The target is a VapC45 PIN like domain-containing protein from Flavobacteriaceae.

Target sequence: MMKIYIDSNYPRPVLKILEDVHNLQKQKKYEIERWEDNEINENDLKDSIFLVVDFQKKGISIPIIKQSEEGYKTIVCRVMDEKIDRFEFAMTVLRVWPHIIEKSDSKDKLFSFNYGGKKLRGVKIKNE

Starting minibinder sequence: MTEEEIRKAQEEELDKQMDKFDKLLDARIKNDLEEYTDPPEAIERYKRSLRAAVYKQLKKDYLD

Structure prediction before any mutation:
Amino acid sequence: MMKIYIDSNYPRPVLKILEDVHNLQKQKKYEIERWEDNEINENDLKDSIFLVVDFQKKGISIPIIKQSEEGYKTIVCRVMDEKIDRFEFAMTVLRVWPHIIEKSDSKDKLFSFNYGGKKLRGVKIKNE
Amino acid sequence: MTEEEIRKAQEEELDKQMDKFDKLLDARIKNDLEEYTDPPEAIERYKRSLRAAVYKQLKKDYLD
């Protein structure tokens, strides 16, 4: 069963809302877990999605790119706004959620979406 | 059971889940978002928007 690991940089109310929605679904196709110190278990290289937040305004932070290069499927919420509204954060994640789930079948390892946005996009790493 | 009866049962179950979500969201706002200082009308707008997003997701699950 696929696991979706949610980075502690996501506000805890957003995580709780995602858990609530998951518990209300008829079919349980994945499990949601919080991970707290960005530690990655090597056993999670397959069948896992790492949902992270990046506050860097220009480009995606190097540790996130490195995580994807090590084989961990990583989906980045990019936050470029000065203020964060926790409801808008939850709405953003819920709007993108079906697209996130679809990426379980992709061979690509790095995707991003913008806080406040609607679309999930693959990220091309220019070095390879 | 007829197709109409099956569909109606599915819609009733979806409505029940949406009612559960409404209650859970109210609890989240009171307990987990208590530092949130937006005006009441902005909070209600956000609740409606979250509900709409959740409905779209659960509708596919229950009425598929």
């Amino acid at each position: 069963m696929m696991k979706i690991y949610i980075d502690s940089n996501y506000p805890r109310p957003v995580l709780k809302i995602l858990e609530d929605v998951h518990n209300l679904q008829k079919q349980k196709k994945y499990e949601i877990e919080r991970w707290e110190d960005n530690e990655i278990n090597e056993n999670d290289l397959k069948d896992s999605i790492f949902l992270v937040v990046d506050f860097q305004k220009k480009g995606i932070s190097i540790p996130i790119i490195k995580q994807s290069e090590e084989g961990y499927k990583t989906i980045v919420c990019r936050v470029m706004d000065e203020k964060i509204d926790r409801f808008e954060f939850a709405m953003t994640v819920l709007r993108v959620w079906p697209h996130i789930i679809e990426k379980s079948d992709s061979k690509d390892k790095l995707f991003s979406f913008n806080y406040g946005g609607k679309k999930l996009r693959g990220v091309k790493i220019k070095n390879e | 059971m007829t197709e109409e009866e099956i569909r109606k049962a599915q819609e009733e179950e979806l409505d029940k889940q949406m009612d559960k979500f409404d209650k859970l969201l109210d609890a989240r706002i009171k307990n987990d978002l208590e530092e949130y200082t937006d005006p009441p009308e902005a909070i209600e707008r956000y609740k409606r928007s979250l509900r709409a997003a959740v409905y779209k997701q659960l509708k596919k699950d229950y009425l598929d």

The structures here, and the binding outcomes drawn from them, are computed rather than measured.

## Variant 1: R28P

The R28P variant is predicted to bind far less tightly than the starting design, our first baseline. R28, in the binder's first helix, forms a salt bridge with target D20 and rests against target K16 despite their like charges. With proline, no reliable complex emerges. Proline removes the salt bridge and lacks the backbone NH that a helix needs for hydrogen bonding, so either effect could be responsible. R28 stays.

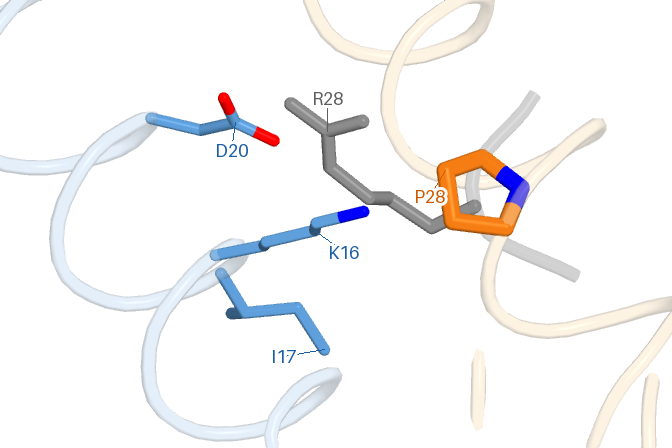
R28P laid onto the baseline's pose, with the old side chain in gray, the new one in orange and target K16, I17 and D20 in blue. Dashes in these pictures mark polar contacts in a single prediction; a bond that most other predictions lack is treated as absent in the text.

## Variant 2: L58V

Against the baseline, the predicted outcome for L58V is a large loss. L58, in the binder's second helix, sits against target L24 and Q25, while the valine variant cannot be placed with confidence. Valine is still hydrophobic, but it is shorter and may not reach this patch. The mutation is dropped.

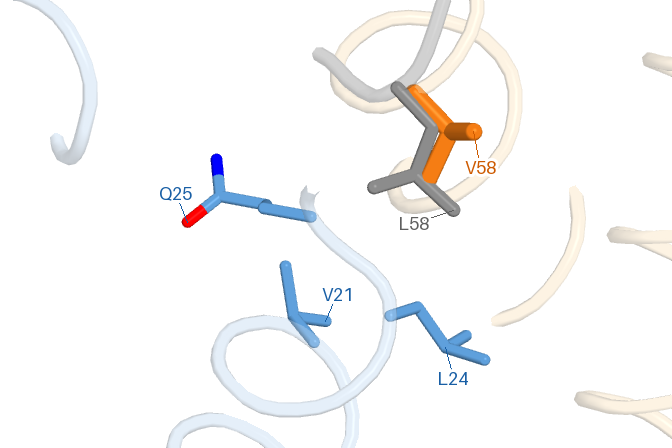
L58V beside target V21, L24 and Q25.

## Variant 3: Y62L

Modelled binding deteriorates after Y62L. Near the end of the second helix, Y62 hydrogen-bonds to the backbone of target L24 and lies against target Q25 and K26. Leucine, with neither ring nor hydroxyl, keeps only the K26 contact. Binder Q17 picks up a hydrogen bond to the target L24 backbone, apparently without making up the difference, and Y62 stays.

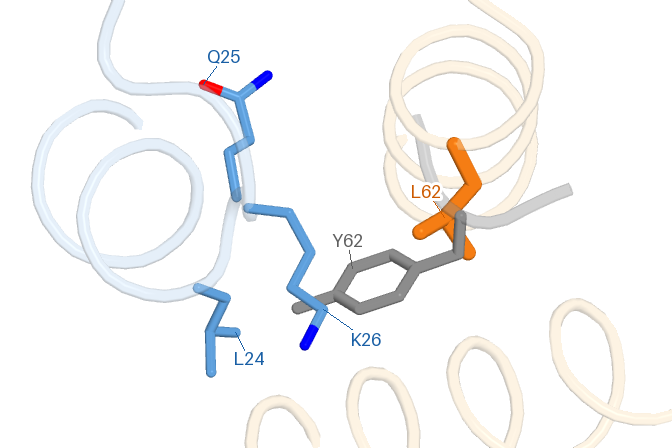
Y62L with target L24, Q25 and K26.

## Variant 4: L58I

With L58I, the binder is expected to be looser than the baseline. Isoleucine still touches target L24 but loses target Q25. Contacts shift in the first helix too: binder F21 trades target V21 for I17 and D20, and binder L24 leaves target D20. Since isoleucine and leucine are isomers, the loss suggests that shape matters here as well as size. The baseline keeps leucine.

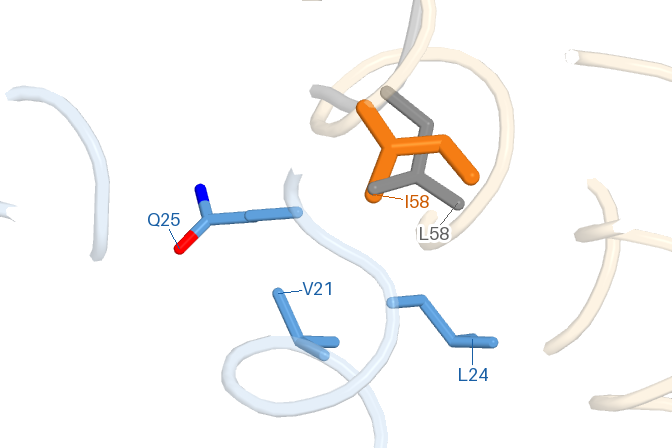
L58I next to target V21, L24 and Q25.

## Variant 5: D38M

D38M seems to leave predicted affinity about where it was. D38, in the loop between the binder's helices, lies near another negative charge, target D85. Methionine removes that pairing and touches target F87, but binder Y36 loses target F87 and binder Y46 no longer packs against target D85. These changes may cancel, and the mutation is not kept.

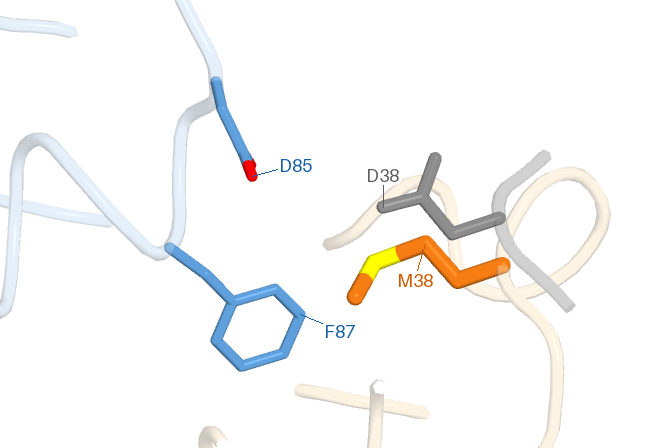
D38M with target D85 and F87.

## Variant 6: L58G

When you put L58G into the binder, predicted affinity falls sharply. Glycine has no side chain to replace leucine against target L24 and Q25, and the binder's position becomes uncertain. Its flexibility may also destabilize the second helix. The baseline is unchanged.

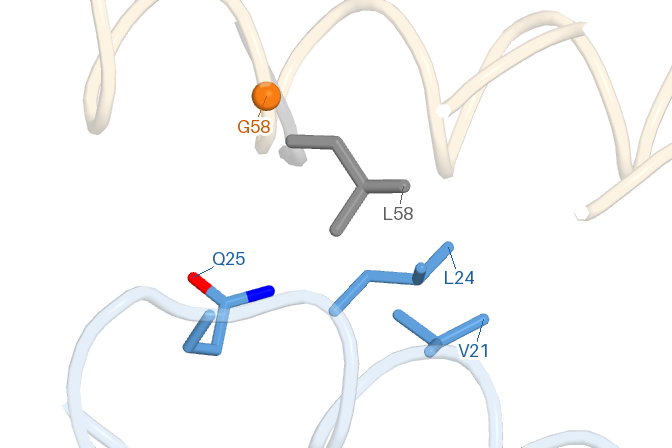
L58G near target V21, L24 and Q25.

## Variant 7: D61E

The D61E variant is predicted to bind about as tightly as the baseline. At this position late in the second helix, both acids touch target Q25 and K26 and hydrogen-bond to the K26 backbone, so the extra methylene appears to be tolerated. Elsewhere, binder Q57 gains contacts with target L94 and P98, while binder Y36 and Y46 lose some packing. D61 stays.

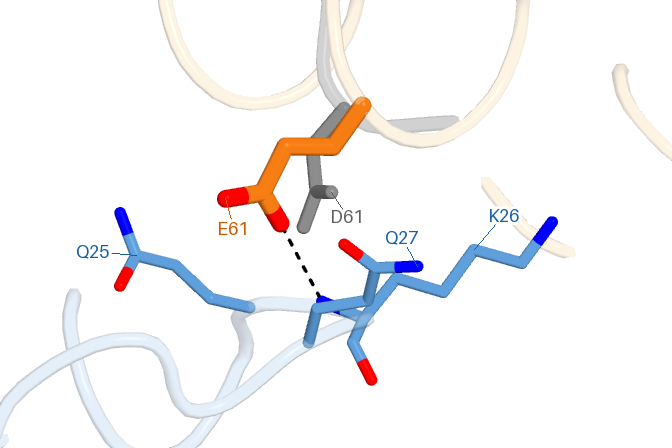
D61E with target Q25, K26 and Q27.

## Variant 8: L58S

For L58S, the computed outcome is a large loss of binding relative to the baseline. Where leucine meets target L24 and Q25, serine yields no dependable arrangement to inspect. A small polar side chain is probably poor cover for the target's hydrophobic L24. The mutation is set aside.

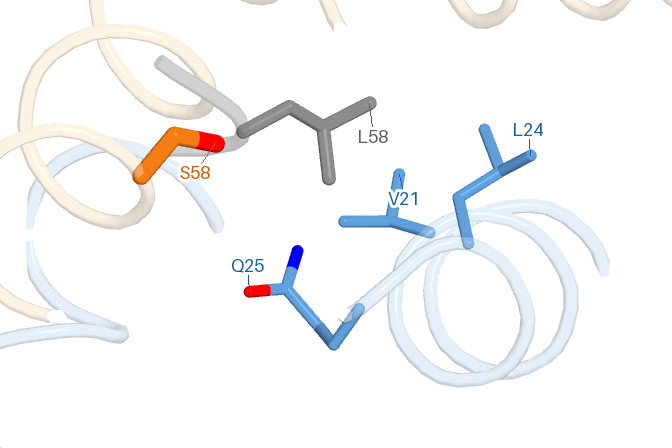
L58S alongside target V21, L24 and Q25.

## Variant 9: L58T

Predicted binding deteriorates greatly after L58T. The packing of leucine against target L24 and Q25 again gives way to an uncertain complex. Threonine has roughly valine's shape with a hydroxyl in place of a methyl. Because valine also fares badly, short reach is a likelier common cause than polarity alone. L58 remains.

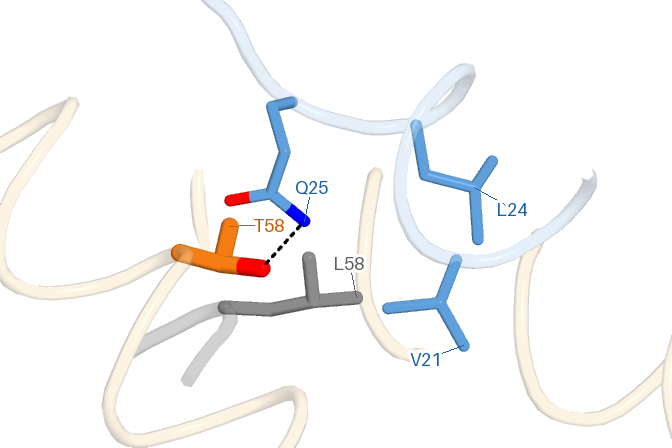
L58T with target V21, L24 and Q25.

## Variant 10: E35W

With E35W, binding is expected to be on par with the baseline. E35, in the binder's loop, forms a salt bridge with target R86. Tryptophan gives that up to lie against target P13, I17 and F87. Meanwhile binder I29 loses target F87, binder L33 loses target P13, and binder D32 loses its salt bridge to target K16. The large ring seems to replace existing contacts more than add to them, and it is not carried forward.

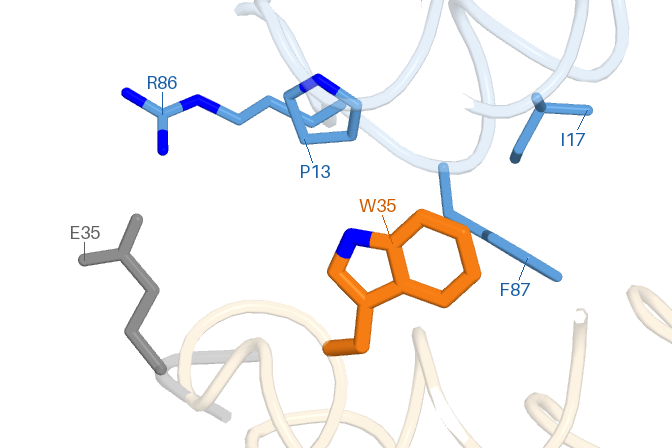
E35W, with the old binder laid onto the new pose, near target P13, I17, R86 and F87.

## Variant 11: L50I

L50I appears to leave predicted affinity higher. In the second helix, L50 touches target F87, A90 and M91, whereas isoleucine touches target M91 and L94. Elsewhere, binder F21 reaches target I17, and binder D32 and L33 gain backbone hydrogen bonds to target R86, though binder Y36 and Y46 lose some packing. Branching closer to the backbone may seat the binder better on this hydrophobic surface. This variant becomes the baseline.

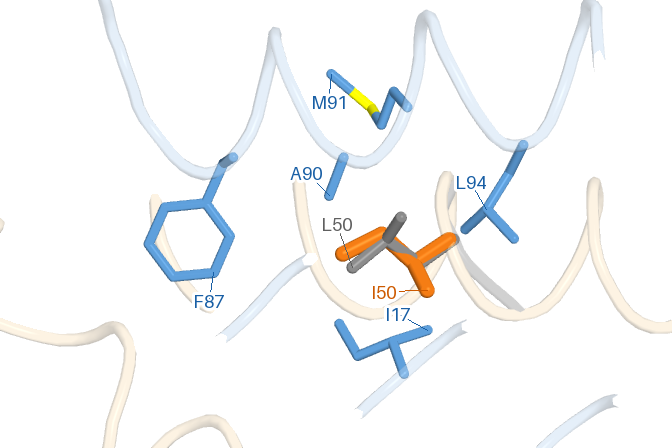
L50I among target I17, F87, A90, M91 and L94.

## Variant 12: Y62Q

Put Y62Q into the new baseline and computed affinity falls steeply. Tyrosine's hydrogen bond to the target L24 backbone and its packing against target Q25 and K26 vanish, as glutamine makes no lasting contact. Binder D61 also stops packing against target K26. Glutamine can form hydrogen bonds, so this result and Y62L together suggest that the site depends on the reach and flat surface of tyrosine. Y62 is retained.

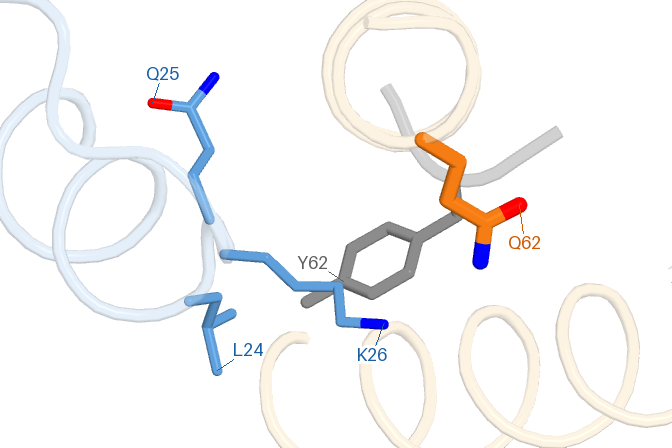
Y62Q beside target L24, Q25 and K26.

## Variant 13: A53F

The A53F variant is predicted to bind less tightly than the baseline. A53, in the second helix, only grazes target L94, while phenylalanine reaches target M91, L94 and R95. The added contacts do not explain the loss, although the rigid ring may fit awkwardly. The mutation is dropped.

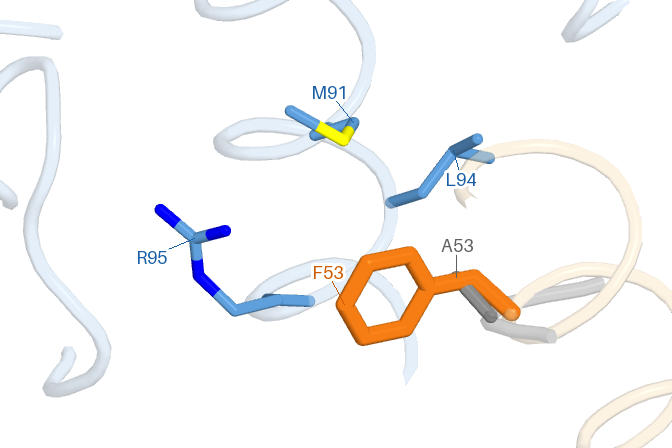
A53F with target M91, L94 and R95.

## Variant 14: L58H

Compared with the baseline, L58H brings a large loss in predicted binding. No convincing placement is found once histidine replaces the leucine that meets target L24 and Q25. Histidine has ample bulk, but its flat, polar ring is probably a poor substitute for a branched hydrocarbon. L58 stays.

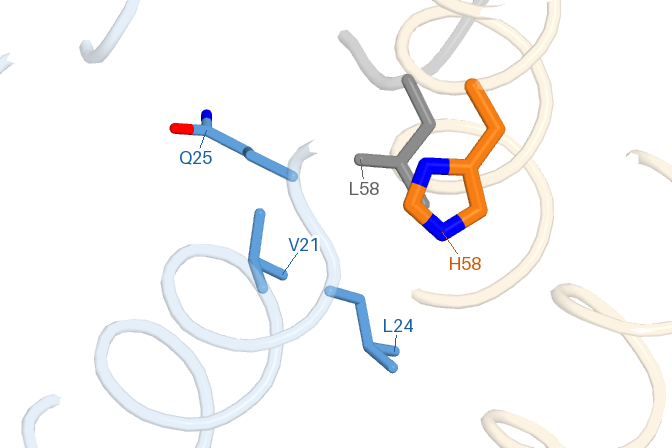
L58H near target V21, L24 and Q25.

## Variant 15: A53L

Modelled binding improves after A53L. Alanine's glancing touch on target L94 becomes packing against target M91, L94 and R95, while binder S49 loses target M91. Phenylalanine reaches the same residues with the opposite outcome, so the difference is presumably one of fit: the smaller, more adaptable leucine may fill the space without crowding it. A53L joins L50I in the baseline.

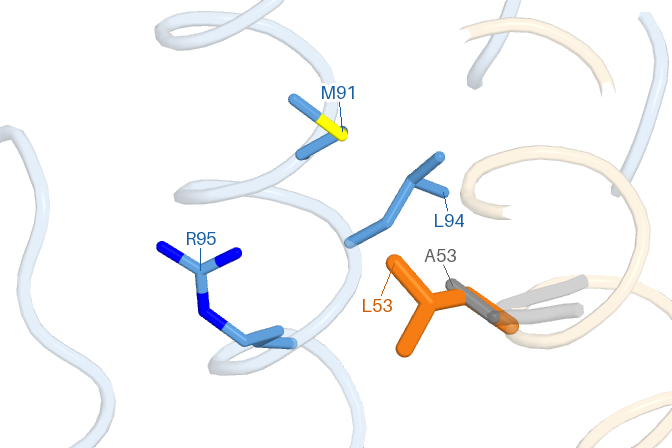
A53L with target M91, L94 and R95.

## Variant 16: D32K

With D32K, the binder is expected to be looser than the updated baseline. D32, late in the first helix, rests on target P13 and makes a backbone hydrogen bond to target R86. Lysine only brushes P13 and loses that bond, and binder L33 stops packing against target R86. A positive charge may be unwelcome near target K16 and R86. D32 stays.

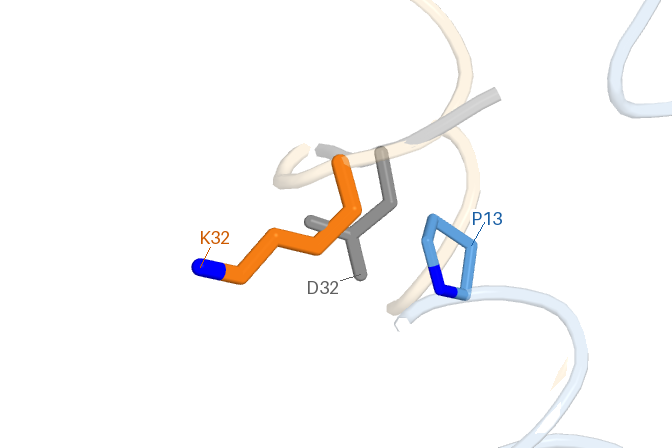
D32K beside target P13.

## What the predictions favor

The best design carries L50I and A53L. It is predicted to bind far better than the starting design, with a confidently modelled interface.

Final sequence: MTEEEIRKAQEEELDKQMDKFDKLLDARIKNDLEEYTDPPEAIERYKRSIRALVYKQLKKDYLD

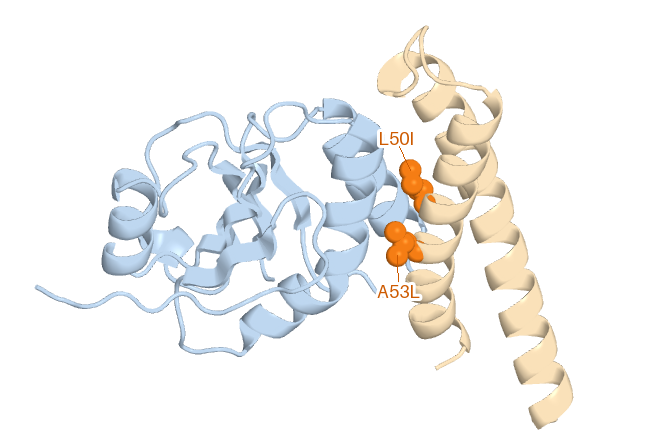
The final complex, with the target in pale blue, the binder in pale orange and the L50I and A53L side chains as orange spheres.

The predictions favor medium-sized aliphatic side chains facing target M91 and L94: isoleucine at binder position 50 and leucine at 53. Further along the second helix, they favor leucine at 58 against target L24 and Q25, and tyrosine at 62 to combine packing with a hydrogen bond to the target backbone. Either aspartate or glutamate serves at 61.

In the first helix, they favor arginine at 28, paired with target D20, and aspartate at 32, beside target P13 and R86. Binder F21 also covers target I17 and L24, and binder I29, L33 and Y46 gather around target F87, though no variant tests these positions.

The changes to avoid are proline at 28, lysine at 32, phenylalanine at 53, leucine or glutamine at 62, and smaller, polar or differently branched residues at 58. The hydrophobic residues tried at loop positions 35 and 38 bring new contacts but no predicted gain.